Designing a nanobody against a Burkholderiales DUF4258 protein

The target is a DUF4258 domain-containing protein from Burkholderiales. Its sequence, which may represent a single domain, is: MPRKPTKNQWETLIRHLSVESGSVFFTRHALARMRERQITRLQVLEVLQRGVIRREPEPDIKTGHTLCRMERAITGRNIGVVLALEDASAGAGIVVTALLIGE

The binder is a 119-residue nanobody, starting from: QLQLVESGGGLVQAGGSLRLSCTASGRTYIMGWFRQGPGKEREFVALIFVSSGSTYYADSVKGRFTISRDNAKNTLYLQMNSLKSEDTAVYYCAANPKPGLIVEADFYWGKGTRVTVSS

This is the structural model for those sequences.
Amino acid sequence: MPRKPTKNQWETLIRHLSVESGSVFFTRHALARMRERQITRLQVLEVLQRGVIRREPEPDIKTGHTLCRMERAITGRNIGVVLALEDASAGAGIVVTALLIGE
Amino acid sequence: QLQLVESGGGLVQAGGSLRLSCTASGRTYIMGWFRQGPGKEREFVALIFVSSGSTYYADSVKGRFTISRDNAKNTLYLQMNSLKSEDTAVYYCAANPKPGLIVEADFYWGKGTRVTVSS
């Protein structure tokens, strides 16, 4: 088995997916959570582009995808965005939820 | 303007199989299947990302349905196995021709193809 991807490698992938050449799909659940928590799509974009991973990415046994949480403090709120990614070289990701960390 | 043409719907007994097809008239970045059962809101079934081939499934169909794509023909497929009466719905092909941050509201839609699963 090749070496496990580092947090920095996942961060680099996620930043790439959040620009013009990448694809990120928002589930209906994620959009509902964003509305409830007053998190905008622009804020999610900022988290994906400039955030960091603080928790070790975990495999989702049901899907085989890796769940990554990007985090960034924006206007006094620590916003987390959870993506499902096929692997560290994925060409697309799915935003499964967004949350306020520490609330 | 992106056009989507579905086919393959029909009547099938529970436990049976069916394969849906959808041909897109232009470039796509993400394609998927949604369905609307009687008296229900339209719900997500499966997505495929065109360039990577990555797939995502609703929990209710995982292990029974397989989404795939023939890139040369710009054709999306849904192989449906072990069908249940709960799978009865109009199935819609969906696609987005643009990259970026994509939501369901951005999709172009086919007219739908009806699947009826009899017990």

The site includes the target strand from S23 to F26, further strand residues such as H65 and I94, loops bearing G22, E86, G91 and A92, and helices bearing S18, R28, L31, R41 and L45. Numbering is sequential along each chain and follows no antibody scheme. From here on, residues belong to the binder unless marked as the target's.

All structures and effects on binding here are computed, not measured in a laboratory. Each candidate is made from, and compared with, the working design, meaning the best one so far.

1. L47I and F49Q alter residues that both rest against target F25, with F49 also touching target S23, A92 and I94. The candidate is predicted to be a far weaker binder than the starting design, which is retained. No reliable bound arrangement emerges. Replacing an aromatic ring with a polar amide may cost hydrophobic contact, but L47I could also contribute.

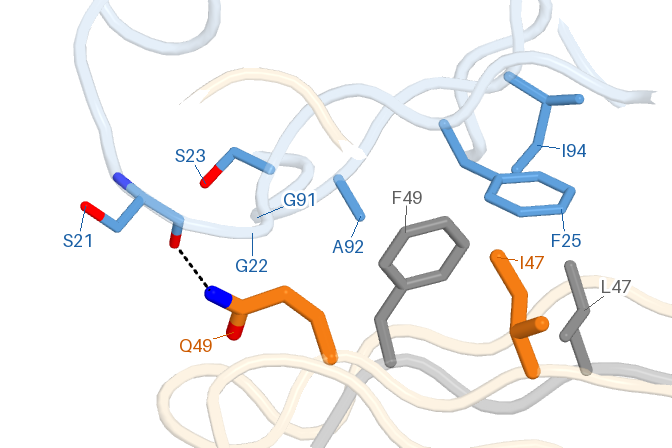
F49Q and L47I, with old side chains in gray, new ones in orange, and target residues including S23, F25, A92 and I94 in blue. Only one of the repeated predictions is pictured each time, with dashes for its possible hydrogen bonds; only those that persist from model to model count as bonds in the text.

2. D106E lengthens an acid that grazes target R41, and F107I replaces a ring lying against target F25. The computed verdict is a large loss, and both are dropped. The binder cannot be placed with confidence, so lost ring-to-ring packing is only a possible cause.

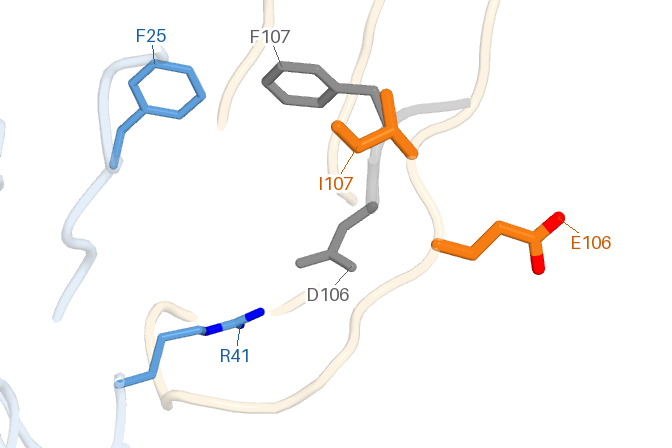
F107I and D106E, laid onto the earlier design's pose, with target F25 and R41.

3. F49I changes the ring touching target S23, F25, A92 and I94, while D106E changes the acid near target R41. With these introduced, the modelled complex is much weaker, and neither is kept. Its geometry is uncertain. Isoleucine is hydrophobic but may cover less surface than a flat ring, although D106E clouds that reading.

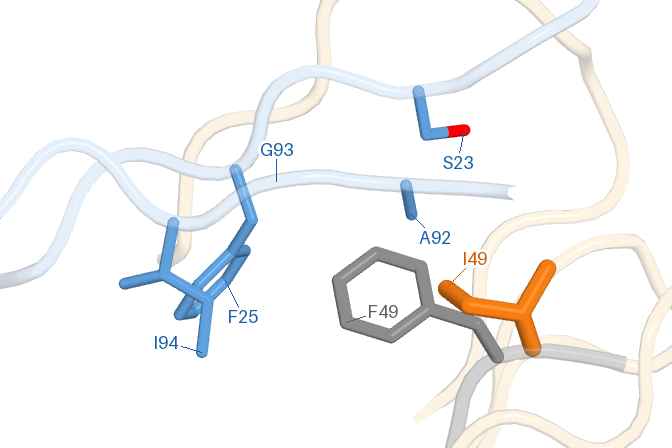
F49I with target S23, F25, A92 and I94.

4. S54Y enlarges a serine that just reaches target E86. I102L changes a residue that leans on target F25 and forms backbone hydrogen bonds with target V24 and F26. Together they leave predicted binding about where it was, so the starting design stays. Y54 lies against target E86 and A92 and hydrogen-bonds to the backbone of the former. L102 keeps the old contacts and adds target G22, while G100 gains a backbone hydrogen bond to target S21. Extra contacts evidently need not improve a design.

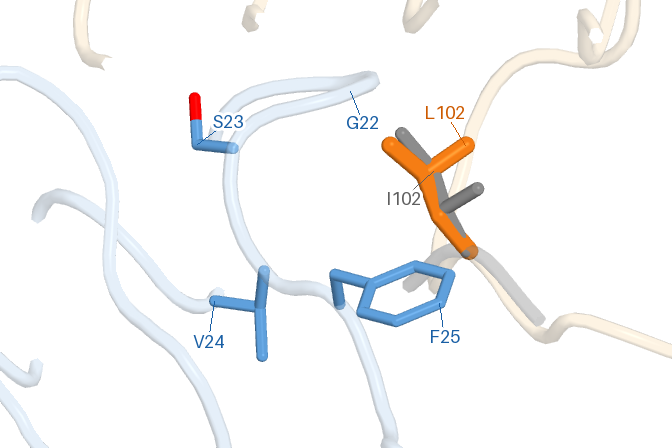
I102L with target G22, S23, V24 and F25.

5. I30L and I102Y change two residues touching target F25, the second also paired with the backbone of target V24 and F26. They are predicted to enhance affinity, and both enter the working design. The old contacts persist, and Y102 also meets target G22. A broad ring may cover this strand better than isoleucine or leucine does, but the credit cannot be separated from I30L.

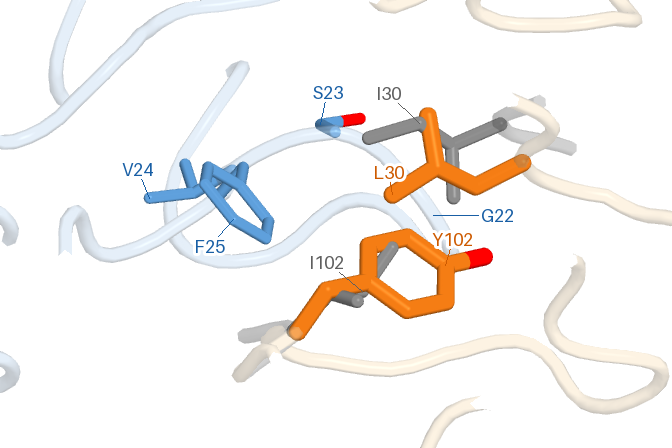
I102Y and I30L with target G22, S23, V24 and F25.

6. F49W enlarges the ring now touching target G22, S23, A92 and I94. G100L adds a side chain where the backbone hydrogen-bonds to target G22. Computed affinity comes out far behind, and the working design stands. There is no dependable structure to inspect. Either substitution might crowd the interface, and glycine permits backbone shapes that leucine resists.

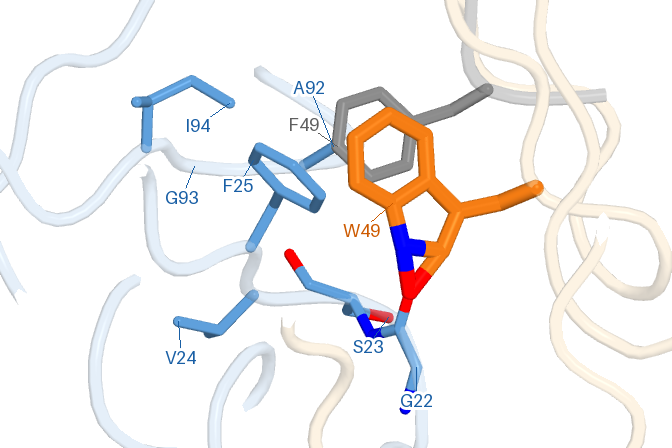
F49W with target G22, S23, F25, A92 and I94.

7. G100N replaces the glycine bonded to target G22, and E104Y removes a salt bridge with target R28. This candidate is expected to bind far more weakly and is set aside. Its position on the target is unresolved. Lost charge pairing and reduced backbone freedom are both plausible causes.

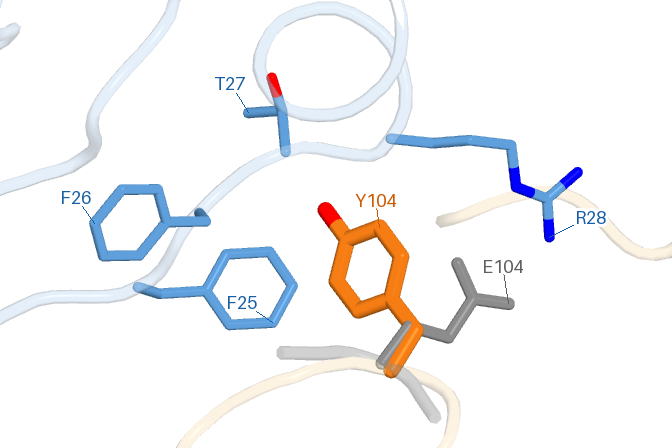
E104Y, laid onto the earlier design's pose, with target F25, F26, T27 and R28.

8. F49N replaces the ring against target G22, S23, A92 and I94, while E104Y again removes the acid paired with target R28. The prediction is a heavy loss, so neither carries forward. No trustworthy complex results, perhaps because a hydrophobic contact and a salt bridge are given up together.

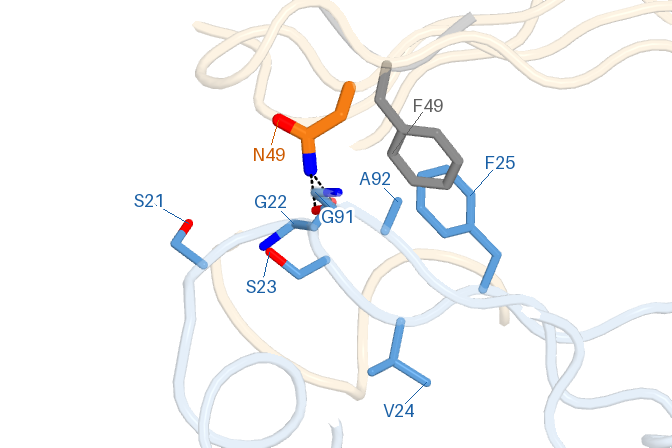
F49N with target G22, S23, F25 and A92.

9. S54F alone replaces a serine that brushes target E86, G91 and A92. The modelled complex is tighter, and F54 joins the working design. Its ring settles against target H65, E86, A92, G93 and I94, and G100 gains a backbone hydrogen bond with target V24. The ring probably buries surface that serine leaves open. Tyrosine in candidate 4 covers less of this patch, possibly because its hydroxyl steers the ring elsewhere, though that candidate also differs at positions 30 and 102.

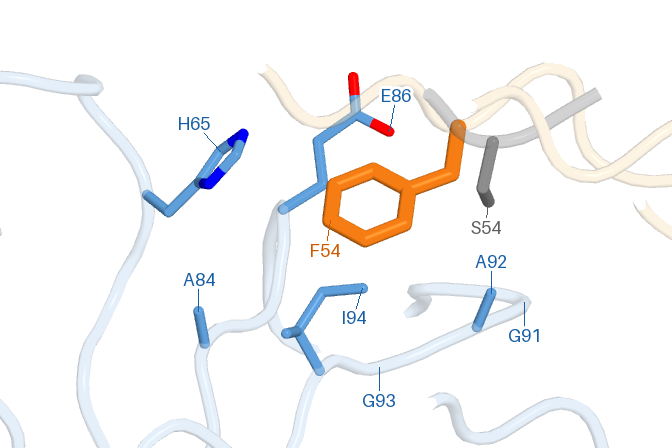
S54F with target H65, E86, A92, G93 and I94.

10. Y29H changes a residue with no lasting target contact, and V103T one that touches target F26 and L31. The pair shifts predicted binding favorably and is carried forward. H29 hydrogen-bonds to target S23, T103 retains only target L31, and T55 gains a backbone hydrogen bond to target H65. The new polar contacts may outweigh the reduced packing, but neither substitution is tested alone.

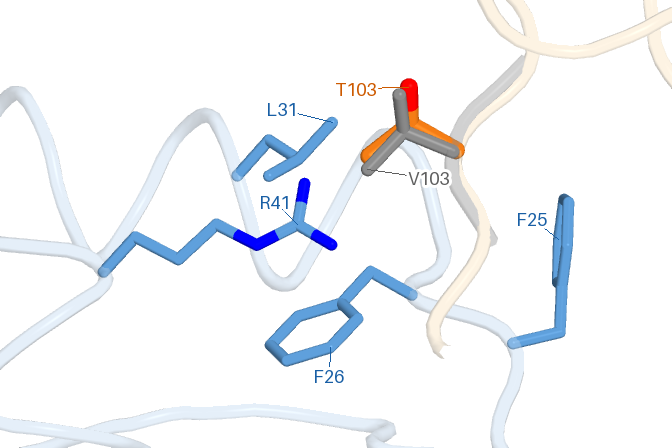
V103T with target F25, F26, L31 and R41.

11. H29Q changes the hydrogen-bond partner of target S23, and F49I the ring against target S23, V24, A92 and I94. They are predicted to reduce affinity sharply and are discarded. Q29 scarcely reaches target S23, and I49 keeps only target A92. S52, F54 and L101 also lose contact with target G91, G93 and S18, respectively, suggesting that the loosening spreads across the interface.

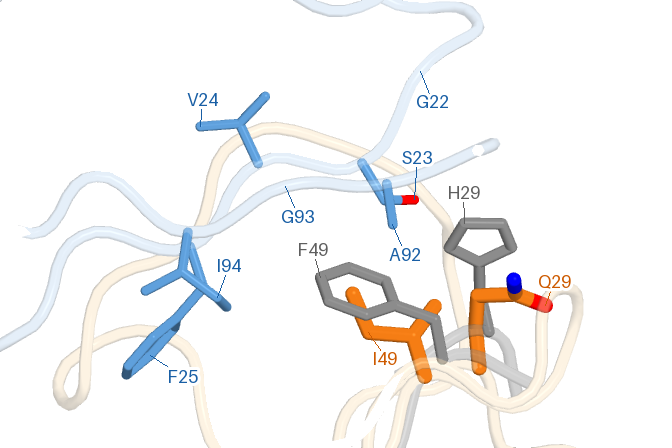
F49I and H29Q with target S23, V24, A92 and I94.

12. L101Y replaces a leucine nestled among target S18, V19, V24 and L45, with a backbone hydrogen bond to target R41. Its computed affinity comes out behind, so L101 stays. Y101 hydrogen-bonds to the backbone of target S18 and keeps most of the packing, but loses target V19 and R41. The pocket probably fits leucine better than a longer, rigid ring.

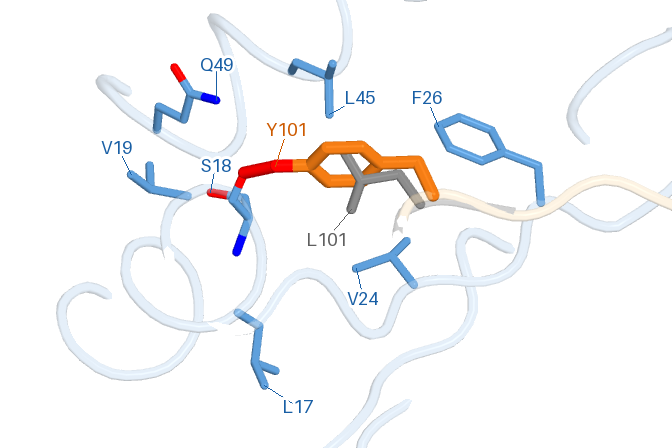
L101Y with target S18, V19, V24 and L45.

13. S52G removes a side chain touching target G91, and F54S removes the ring against target H65, E86, A92, G93 and I94. The candidate is modelled as a much weaker binder and is not kept. G52 makes no stable contact, and S54 only hydrogen-bonds to the backbone of target G91. L47, F49 and L101 lose target I94, V24 and R41, respectively. This fits the value of F54 seen in candidate 9, though S52G may add to the cost.

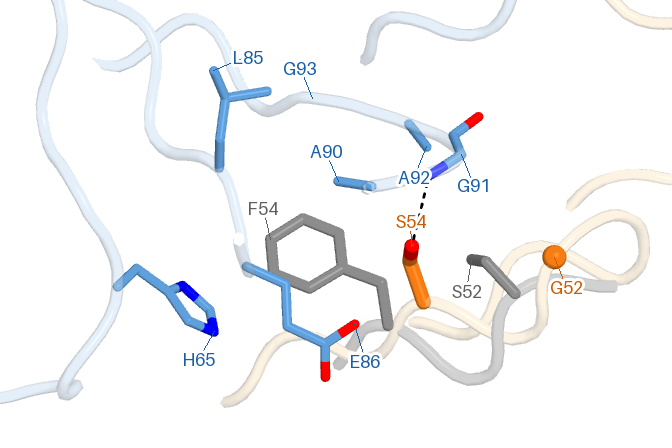
F54S and S52G with target H65, E86, G91, A92 and G93.

14. L47I and F107Y alter residues lying against target F25, with L47 also touching target I94. The computed verdict is a large loss, leaving the working design unchanged. No convincing binding geometry appears. The space around target F25 may be too snug for a shifted branch or an added hydroxyl.

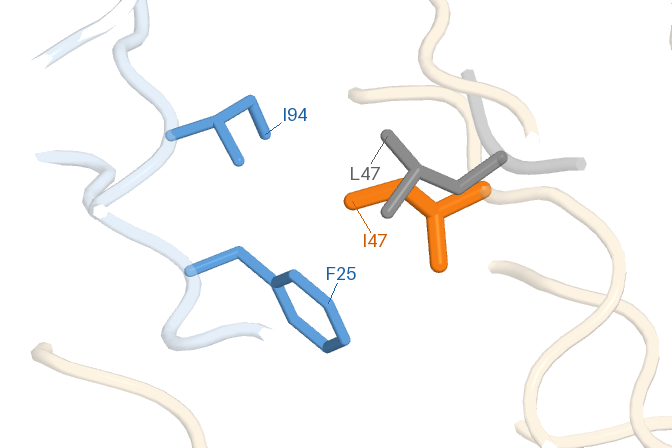
L47I with target F25 and I94.

15. Y102F removes the hydroxyl from a residue that touches target F25 and pairs with the backbone of target V24 and F26. The predicted complex is weaker, so Y102 remains. F102 makes the same contacts, which therefore do not explain the preference for tyrosine.

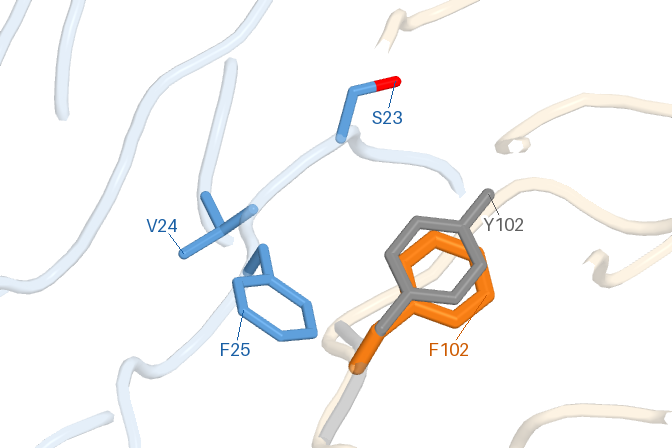
Y102F with target S23, V24 and F25.

16. L30F enlarges a residue now only skimming target F25, and E104A removes the salt bridge to target R28. The predicted shift in binding is strongly unfavorable, and both are dropped. F30 rests on target F25, which A104 merely grazes. D106 gains a salt bridge with target R41, but F49 loses target I94 and T55 its bond to target H65. The missing E104 charge is a likely cause, though the bulkier F30 may also displace its neighbours.

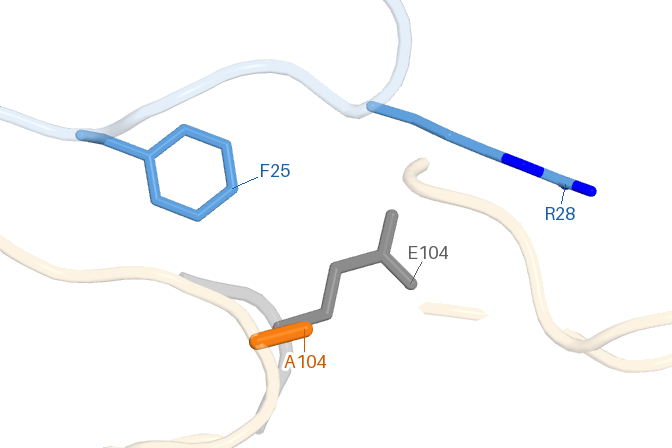
E104A with target F25 and R28.

17. Y56F and Y102F each remove a hydroxyl. Y56 touches target T27, I94 and V96, while Y102 runs along target V24 to F26. Modelled affinity comes out behind, and both tyrosines stay. F56 loses target V96, F102 keeps its contacts, and L30 gains packing against target F25. Because Y102F is unfavorable alone, the effect of Y56F remains unclear.

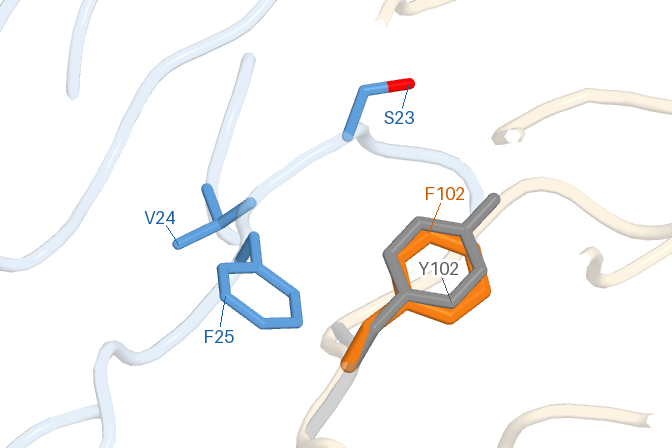
Y102F with target S23, V24 and F25.

The best design overall is candidate 10, which carries Y29H, I30L, S54F, I102Y and V103T. It is predicted to bind far better than the starting design, with a confidently modelled interface. Its sequence is: QLQLVESGGGLVQAGGSLRLSCTASGRTHLMGWFRQGPGKEREFVALIFVSSGFTYYADSVKGRFTISRDNAKNTLYLQMNSLKSEDTAVYYCAANPKPGLYTEADFYWGKGTRVTVSS

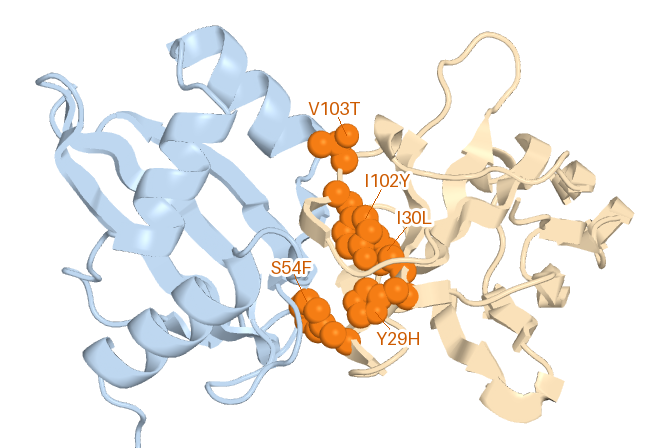
The whole final complex, with the target in pale blue, the binder in pale orange, and side chains that differ from the start as orange spheres.

The predictions favor a binder that pairs its backbone with target G22 to F26 through G100 and Y102, and surrounds target F25 with L47, Y102 and F107. They also favor aromatic cover around target A92 and I94, supplied by F49, F54 and Y56. Single substitutions give the clearest preferences: phenylalanine over serine at 54, leucine over tyrosine at 101, and tyrosine over phenylalanine at 102. Paired substitutions suggest, less firmly, an acid at 104 for target R28 and a histidine at 29 for target S23.

The predictions argue against replacing F49, adding a side chain at G100, removing the charge of E104, or making even conservative changes at L47 and F107. Every candidate that does so fares far worse, although each carries a second substitution. What they appear to reward is close-fitting hydrophobic cover that leaves the backbone pairing and the salt bridge to target R28 intact.